Q: What are the target and the starting design?

A: The target is the autoproteolytic subunit of the error-prone DNA polymerase V from Enterobacteriaceae. The binder is a nanobody, numbered sequentially along its chain. All structures and outcomes here are computed predictions, untested by experiment.

Target: MATFSAFENPAQDFITSRIDLNELLAPNQNSIYYFKAAGECMIEGGISEGDLLVVDSSLNPEHGCIVIAVVEAEFIVRQLHLHPVVQLTPLNVKFKPIIIANEDTLDIFGVVTFIIKSAK

Starting nanobody: QVQLQESGGGLEQAGDSLRLSCAASGLTISFPVHGWFRQAPGKEREFVAYIRSFDDETYYTNSVKGRFTISRDNAKNTVYLQMNSLKPEDTAVYYCARKNNNGPSTSEEDFDYWGQGTQVTVSS

The two are predicted to dock like this:
């Protein structure tokens, strides 16, 4: 007798756990901010106009992080580079990095932890 | 190589005023939360006040509310603590501190960089 139990309902294994979005996105709600992305400076990094950015203001900014920075009193989203020079790098070849001079300091509001895109 | 230096401490009489300064140098990324802590003889270091650069939000421990004011001077990269109506209980070493992120906190373990301290003594 050939047992035919190797075929299980494949749809049942598709859903393995329920995710609490507050626990995932905002584990420390006092430090979490939501920004809507504008423009195209980060499109090659997967951030398009209208995407929702989850920003954690309690994280230390590090090299390679996507950050919200304050430049000329405006919030902008860039990749942070700390070496060889401090700069805010767009992820779009059409745009130039902003290089921070040695005498200046860079204001970082927070670190982008999630990018939320509408599927529609 | 961030360096924080307090100044302005000294001996005062109860009811007098004193202004502490904290100058910062060697910053590459600004430290957006600026704090003052103090340590009285025989006691643990305690939070006094903070100011956040992003929105100038201030917060004070209850024992200094209405008497102390934290402020900052953007051009000089300096934070101040104006201490009015001093009491003998305010006698302590005062430390300035910086936090490398915008997370609010009154806990000393959350602050990343510290000055050496300045003595404030208030006699009755």
């Amino acid at each position: 007798m050939a047992t035919f139990s190797a075929f299980e309902n494949p749809a049942q294994d598709f859903i393995t756990s329920r995710i609490d979005l507050n626990e995932l996105l905002a584990p420390n709600q006092n430090s979490i901010y939501y920004f809507k992305a504008a423009g195209e400076c980060m499109i090659e990094g997967g951030i398009s106009e209208g995407d929702l950015l989850v920003v954690d203001s309690s994280l230390n900014p590090e090299h390679g992080c996507i950050v919200i920075a304050v430049v000329e009193a405006e919030f902008i989203v860039r990749q942070l580079h700390l070496h060889p020079v401090v700069q805010l790098t767009p992820l779009n070849v059409k745009f130039k990095p902003i290089i921070i001079a040695n005498e200046d300091t860079l204001d970082i509001f927070g670190v982008v932890t999630f990018i939320i895109k509408s599927a529609k | 190589q961030v360096q924080l230096q307090e100044s302005g401490g000294g001996l005062e009489q109860a009811g007098d005023s004193l202004r502490l300064s904290c100058a910062a140098s060697g910053l590459t990324i600004s430290f957006p939360v600026h704090g003052w802590f103090r340590q009285a003889p025989g006691k643990e270091r305690e939070f006094v006040a903070y100011i956040r650069s992003f929105d100038d939000e201030t917060y004070y421990t209850n024992s200094v509310k209405g008497r102390f004011t934290i402020s900052r001077d953007n051009a000089k990269n300096t934070v101040y603590l104006q201490m009015n109506s001093l009491k003998p209980e305010d006698t302590a070493v005062y430390y300035c501190a910086r936090k490398n992120n915008n997370g609010p906190s009154t806990s000393e373990e959350d602050f990343d960089y510290w000055g050496q301290g300045t003595q404030v003594t208030v006699s009755s």

Q: How does it sit?

A: In CDR1, Thr28 and Ser30 form backbone hydrogen bonds with target Leu106, while Ile29 rests against target Leu82. Phe54 in CDR2 meets target Phe75 and Phe109. CDR3 residues 101 to 103 follow the target loop from Ser57 to Asn60.

Q: What do the nanobody replacements Asn100Thr and Asn101Thr do? Asn100 grazes target Asn60 and Pro61; Asn101 lies against target Ser58 and Leu59, hydrogen-bonding to Asn60 and the Ser58 backbone.

A: They are predicted to weaken binding. No reliable pose emerges, perhaps because threonine cannot reproduce Asn101's amide bonds.

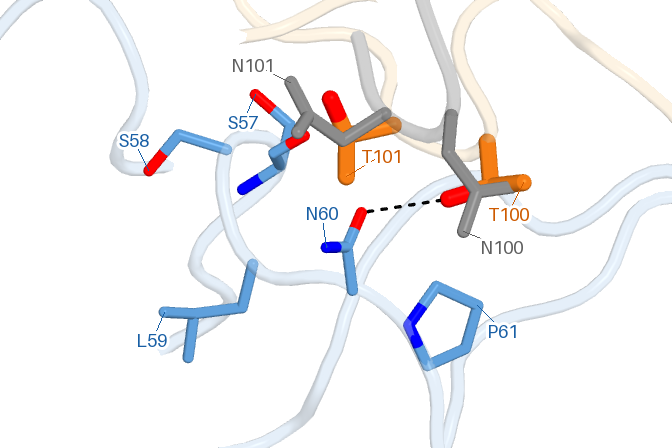
Asn100Thr and Asn101Thr beside target Ser57 to Pro61, with old side chains gray, new ones orange and target residues blue. Each close-up shows one of several predicted models, with close polar atoms joined by dashes; the description keeps to bonds found in a majority of the models.

Q: What about Thr28Gln with Asn100Arg? Thr28 has its backbone bond to target Leu106, and Asn100 only its light contacts.

A: This variant is superior by the score and becomes the current lead. Gln28 keeps that bond, packs against target Val86 and hydrogen-bonds to the Ile100 and Ala101 backbone. Arg100 contacts target Asn60, bonds to the Pro61 backbone and forms a salt bridge with Glu62. Both longer side chains reach new polar partners, so either may contribute.

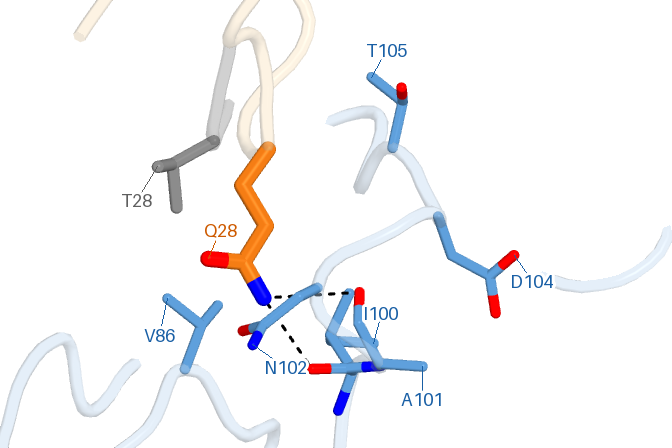
Thr28Gln near target Val86, Ile100 and Ala101.

Q: And Gln28Thr with Ile29Leu? Gln28 has those contacts, and Ile29 now touches target Leu82, Leu106 and Ile108.

A: The pair is predicted to be neutral, so the current lead stays. Thr28 loses the bonds to target Ile100 and Ala101, and Leu29 retains Leu82 and Leu106 but misses Ile108. Those lost contacts may be dispensable, or the replacements may offset each other.

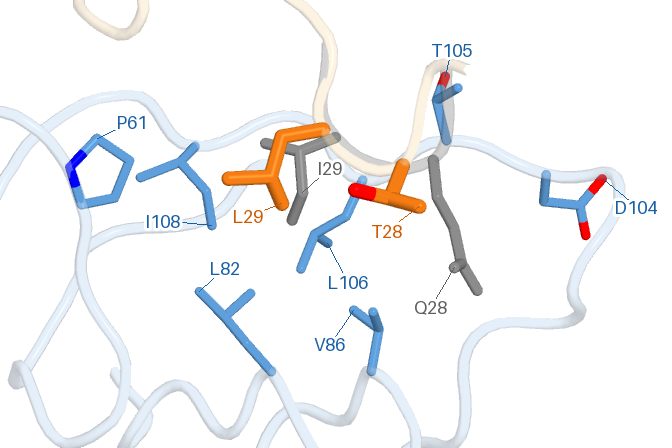
Gln28Thr and Ile29Leu near target Leu82, Val86 and Leu106.

Q: Suppose Ile29Leu, at that same hydrophobic patch, accompanies Gly103His? Gly103 bonds backbone to backbone with target Ser57.

A: That is predicted to strengthen binding, and both replacements enter the current lead. Leu29 again meets target Leu82 and Leu106. His103 preserves the backbone bond and adds packing against target Asn30, Ser31 and Ser58, though nanobody Asn102 loses some contacts. A ring covering surface that glycine leaves bare is the likelier source of the gain.

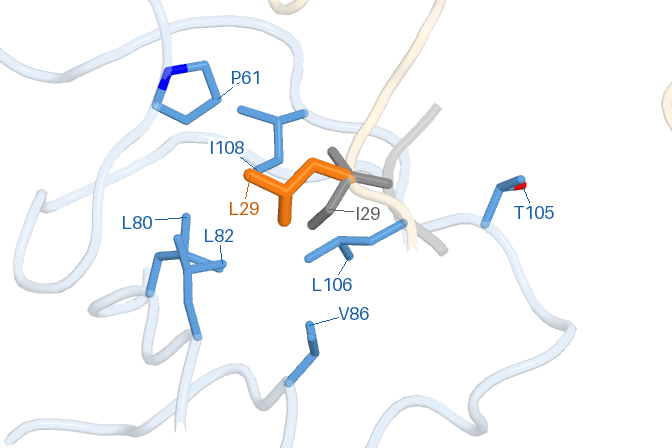
Ile29Leu among target Leu82, Leu106 and Ile108.

Q: How do Ser30Gln and His103Tyr fare? Ser30 bonds to the target Leu106 backbone and touches Asp107; His103 sits as just described.

A: They are predicted to be strongly deleterious. Yet the contacts at both positions persist, and Tyr103 adds a hydrogen bond to target Asn28, so the contacts leave this result unexplained.

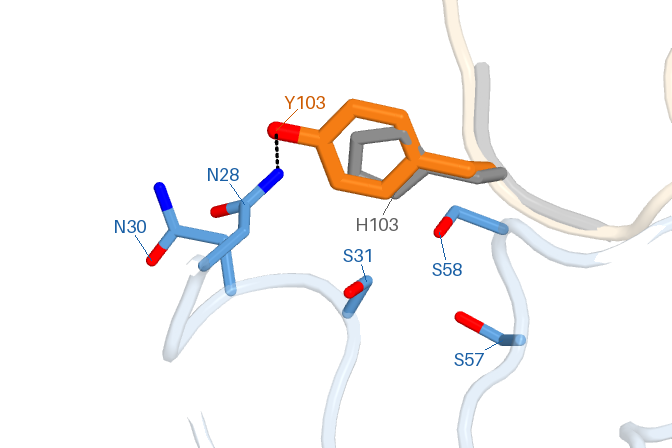
His103Tyr beside target Asn28, Asn30 and Ser31.

Q: What of Arg100Ile and Asn101Gly, where the old residues engage target Ser58 to Glu62?

A: The variant is far inferior by the score and has no dependable pose. Isoleucine cannot form a salt bridge and glycine has no side chain, so the loop probably loses its polar anchors.

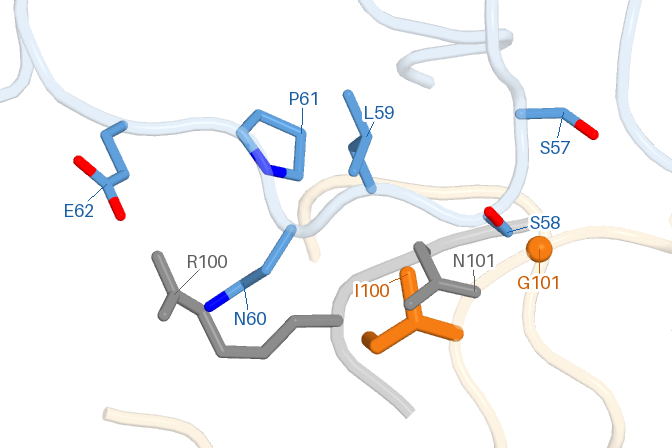
Arg100Ile and Asn101Gly along target Ser57 to Glu62.

Q: And His103Val with Asp112Asn? His103 covers target Asn30, Ser31 and Ser58, while Asp112 brushes Asn60.

A: Binding is predicted to weaken greatly, and the placement is uncertain. Valine may cover the polar surface poorly, or Asp112's charge may help organize CDR3.

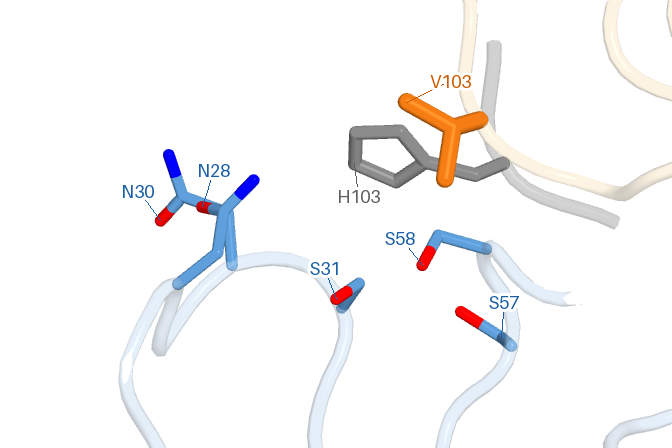
His103Val near target Asn30, Ser31 and Ser58.

Q: What happens with Ser30Trp and Asn101Met? Ser30 adjoins target Leu106 and Asp107, and Asn101 bonds to Ser58 and Asn60.

A: A strongly deleterious effect is predicted, without a trustworthy pose. Tryptophan could crowd the backbone pairing, and methionine lacks the amide for those hydrogen bonds.

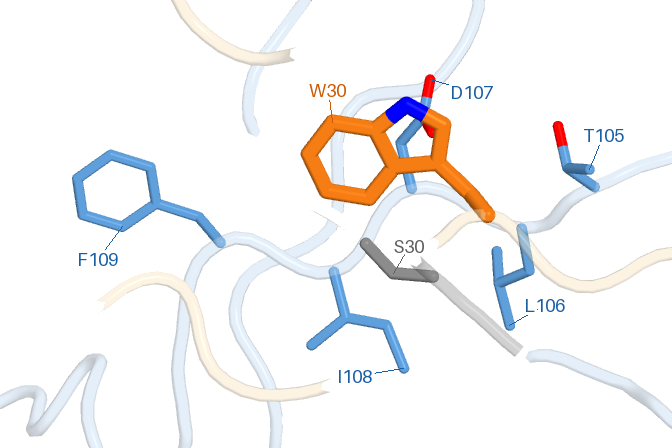
Ser30Trp, laid onto the earlier design's pose, beside target Thr105 to Phe109.

Q: What about Gln28Lys and His103Thr? In this lead's model, Gln28 only skims target Asp104 to Leu106, while His103 packs on Asn30, Ser31 and Ser58.

A: The variant is inferior by the score. Lys28 touches target Val86 and pairs with the Leu106 backbone. Thr103 adds hydrogen bonds to target Ser57 and Ser58 but leaves Asn30 and Ser31, and that lost coverage may outweigh them.

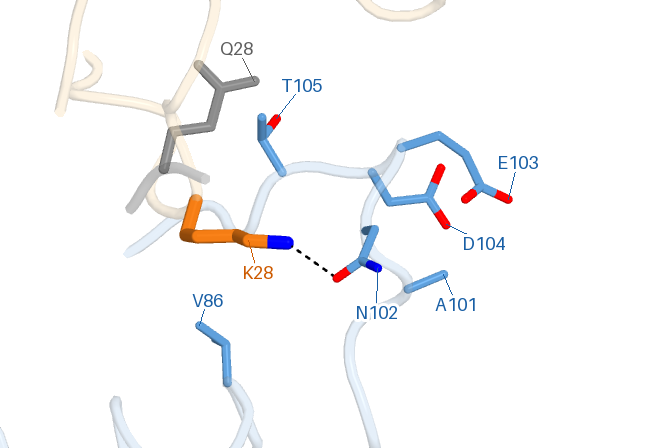
Gln28Lys near target Val86, Asp104 and Thr105.

Q: And Ser30Pro with Phe54Arg? Ser30 pairs with the target Leu106 backbone; Phe54 now rests on Val70, Asp107, Ile108 and Phe109.

A: Together they are predicted to weaken binding. Pro30 touches target Glu103 and Leu106 but loses the backbone bond, as fits a residue with no amide hydrogen. Arg54 retains only target Phe109, its charge probably suiting this largely hydrophobic patch poorly.

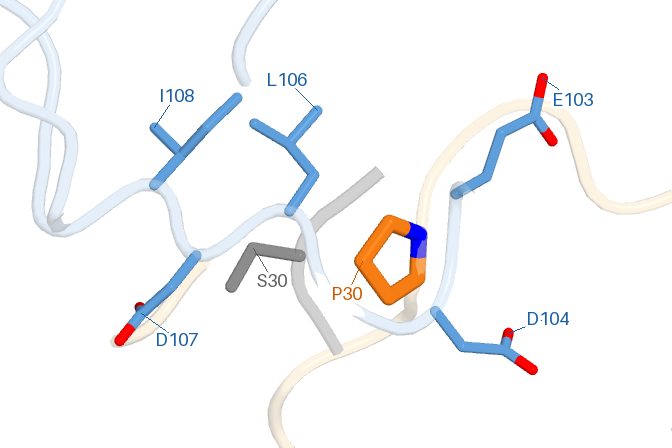
Ser30Pro near target Glu103, Leu106 and Asp107.

Q: What do Gly26Asp and Asp112Gly do? Gly26 has no consistent target contact, and Asp112 is just within reach of target Asn60.

A: They are predicted to be highly deleterious, leaving no credible pose. Such sparse contacts cannot explain this, though exchanging glycines could alter the loops' shapes.

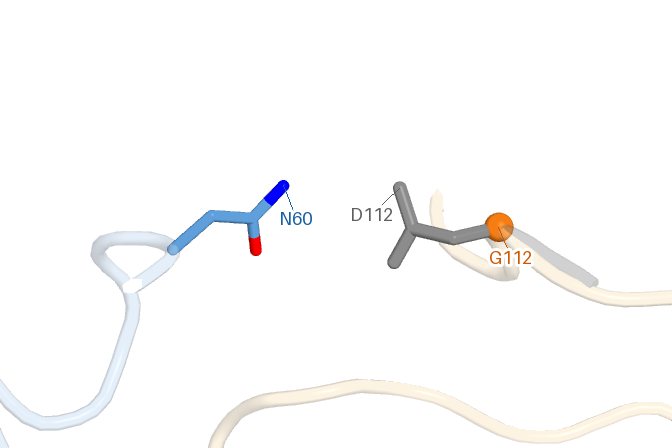
Asp112Gly, laid onto the earlier design's pose, near target Asn60.

Q: How about Leu27Ser and Phe111Tyr? Leu27 grazes target Asn102, and Phe111 makes no consistent target contact.

A: This pair is predicted to be beneficial and joins the current lead. Ser27 skims target Thr105, while Tyr111 stays off the interface. The contacts offer no explanation; an indirect effect on the loops is possible.

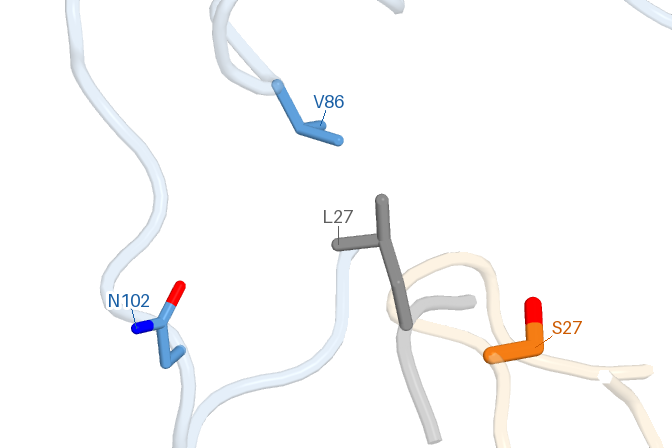
Leu27Ser near target Val86 and Asn102.

Q: And Gln28Tyr with Phe54Met? Gln28 here touches target Val86 and bonds to the Ile100, Ala101 and Leu106 backbone; Phe54 covers Val70 and Asp107 to Phe109.

A: By the score, this variant is inferior. Tyr28 keeps target Val86 and Leu106 but trades the Ile100 and Ala101 bonds for Leu82 contacts. Met54 keeps phenylalanine's partners, although a flexible chain may fit them less snugly.

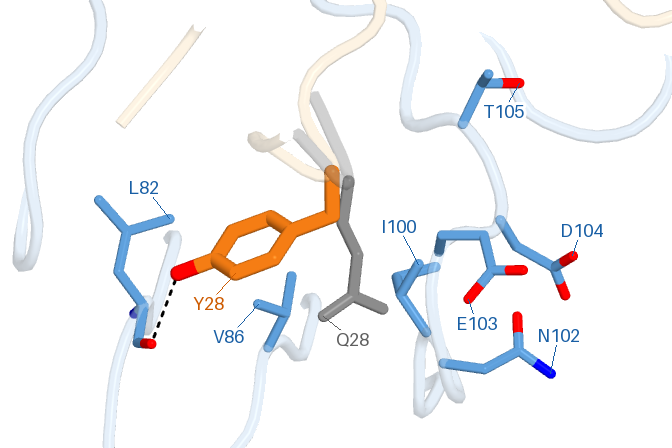
Gln28Tyr near target Leu82, Val86 and Ile100.

Q: What of Pro32Val and Arg100Trp? Pro32 brushes target Ile108, and Arg100 pairs with Glu62.

A: They are predicted to weaken binding sharply, with no reliable placement. Tryptophan cannot supply the salt bridge, and losing proline may loosen CDR1.

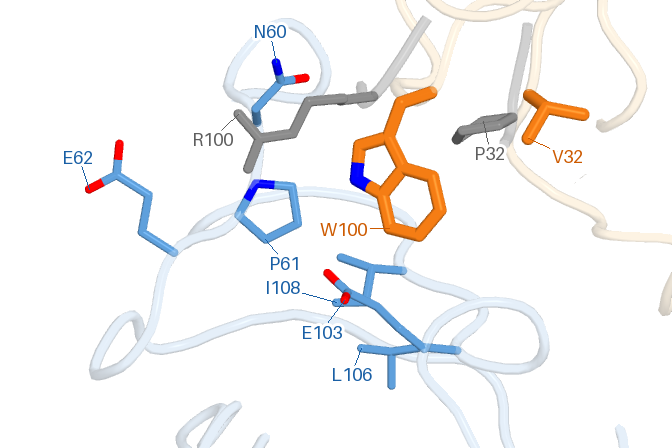
Pro32Val and Arg100Trp with target Asn60, Glu62 and Ile108.

Q: Suppose Gln28Tyr comes with Asn102Ser? Gln28 has the contacts just given, and nanobody Asn102 bonds to the backbone of target Ser57 and Phe109.

A: The combination is predicted to be deleterious. Ser102 keeps both bonds, whereas Tyr28 only packs against target Thr105. Since both Tyr28 variants fall behind, the ring may fit here poorly.

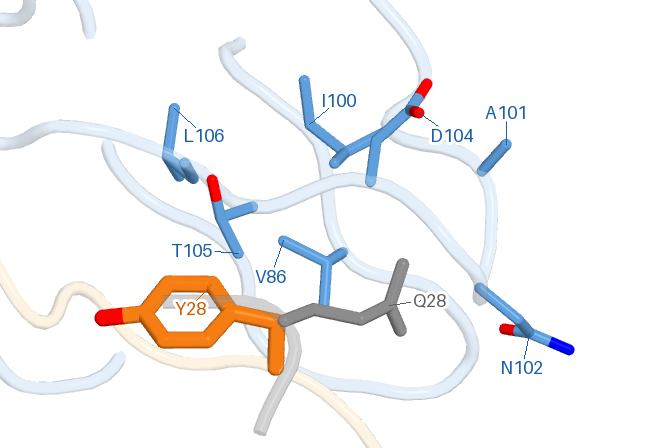
Gln28Tyr near target Val86, Thr105 and Leu106.

Q: And Gln28Leu with Ser30Leu? Both old residues pair with the target Leu106 backbone, and Ser30 now also hydrogen-bonds to Asp107.

A: The score rates this variant far inferior. Leu28 has no stable contact, and Leu30 moves to target Pro61, Leu80, Leu82 and Ile108. CDR1 apparently slips out of position, gaining hydrophobic contacts at the cost of its backbone pairing.

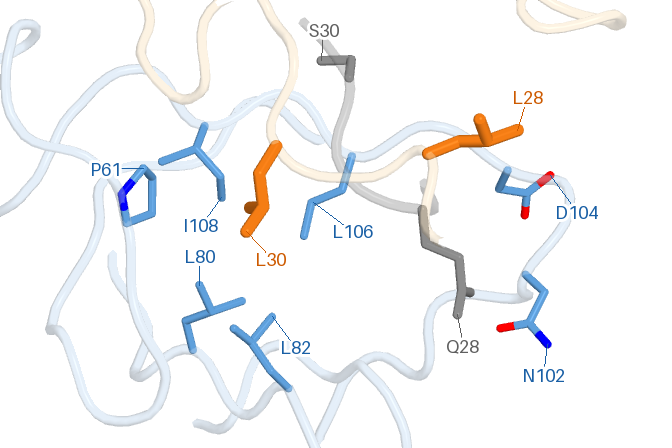
Gln28Leu and Ser30Leu with target Leu82, Leu106 and Ile108.

Q: How do Ser30Thr and Asn101Lys fare? Ser30 bonds to target Leu106 and Asp107, and Asn101 to Ser58 and Asn60.

A: Much weaker binding is predicted, and the pose is unresolved. Lysine may be too long for asparagine's hydrogen bonds, though threonine's added methyl could also interfere.

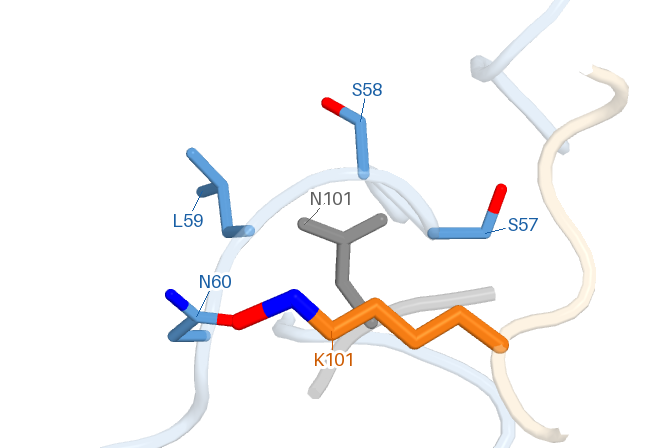
Asn101Lys beside target Ser57 to Asn60.

Q: What about Gln28His and Phe54Tyr? Gln28 meets target Val86, Ile100, Ala101 and Leu106; Phe54 meets Val70 and Asp107 to Phe109.

A: They are predicted to be strongly deleterious. His28 only skims target Asn102 and Asp104 to Leu106, losing the hydrogen bonds. Tyr54 keeps target Val70 and Phe109 but exchanges Asp107 and Ile108 for Phe75. Both seem to disturb the fit around target Leu106 to Ile108.

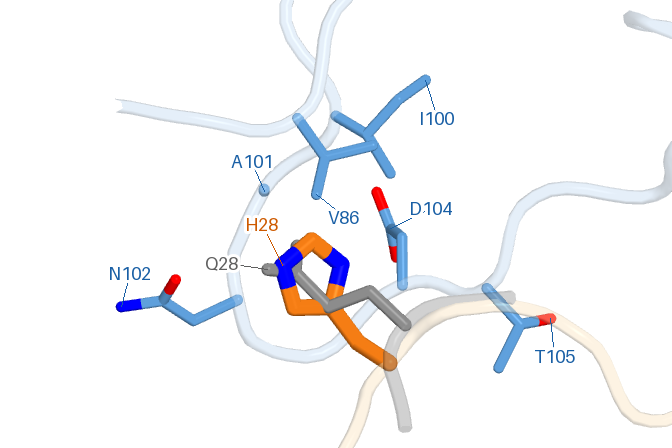
Gln28His near target Val86, Ile100 and Ala101.

Q: Which design is best overall?

A: The current lead, carrying Leu27Ser, Thr28Gln, Ile29Leu, Asn100Arg, Gly103His and Phe111Tyr. It is far superior to the start by the score, and its predicted interface is moderately confident.

Final nanobody: QVQLQESGGGLEQAGDSLRLSCAASGSQLSFPVHGWFRQAPGKEREFVAYIRSFDDETYYTNSVKGRFTISRDNAKNTVYLQMNSLKPEDTAVYYCARKRNNHPSTSEEDYDYWGQGTQVTVSS

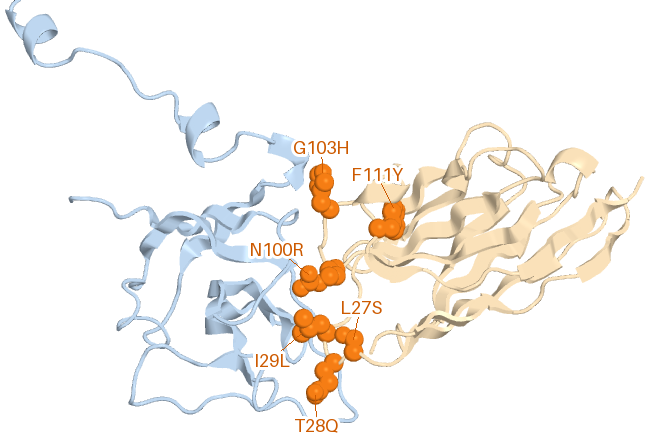
The final complex, with the target pale blue, the nanobody pale orange and side chains that differ from the start as orange spheres.

Q: What does this target want from a binder?

A: The predictions favor CDR1 pairing with the target Leu106 backbone, using glutamine at 28 (threonine may also serve), leucine or isoleucine at 29 against target Leu82, and a small serine at 30 beside target Asp107. Phenylalanine at 54 suits target Val70 and Phe109.

In CDR3, they favor arginine at 100 for target Glu62, asparagine at 101 for target Ser58 and Asn60, backbone bonds from 102 and 103 to target Ser57, and histidine at 103 over target Asn30 and Ser31. Ser27 and Tyr111 are favored together, for unclear reasons.

They disfavor rings at 28, larger residues or proline at 30, hydrophobic residues at 100, and replacing Phe54, Asn101, His103 or Asp112. Because every variant pairs two replacements, these preferences for single positions remain inferences.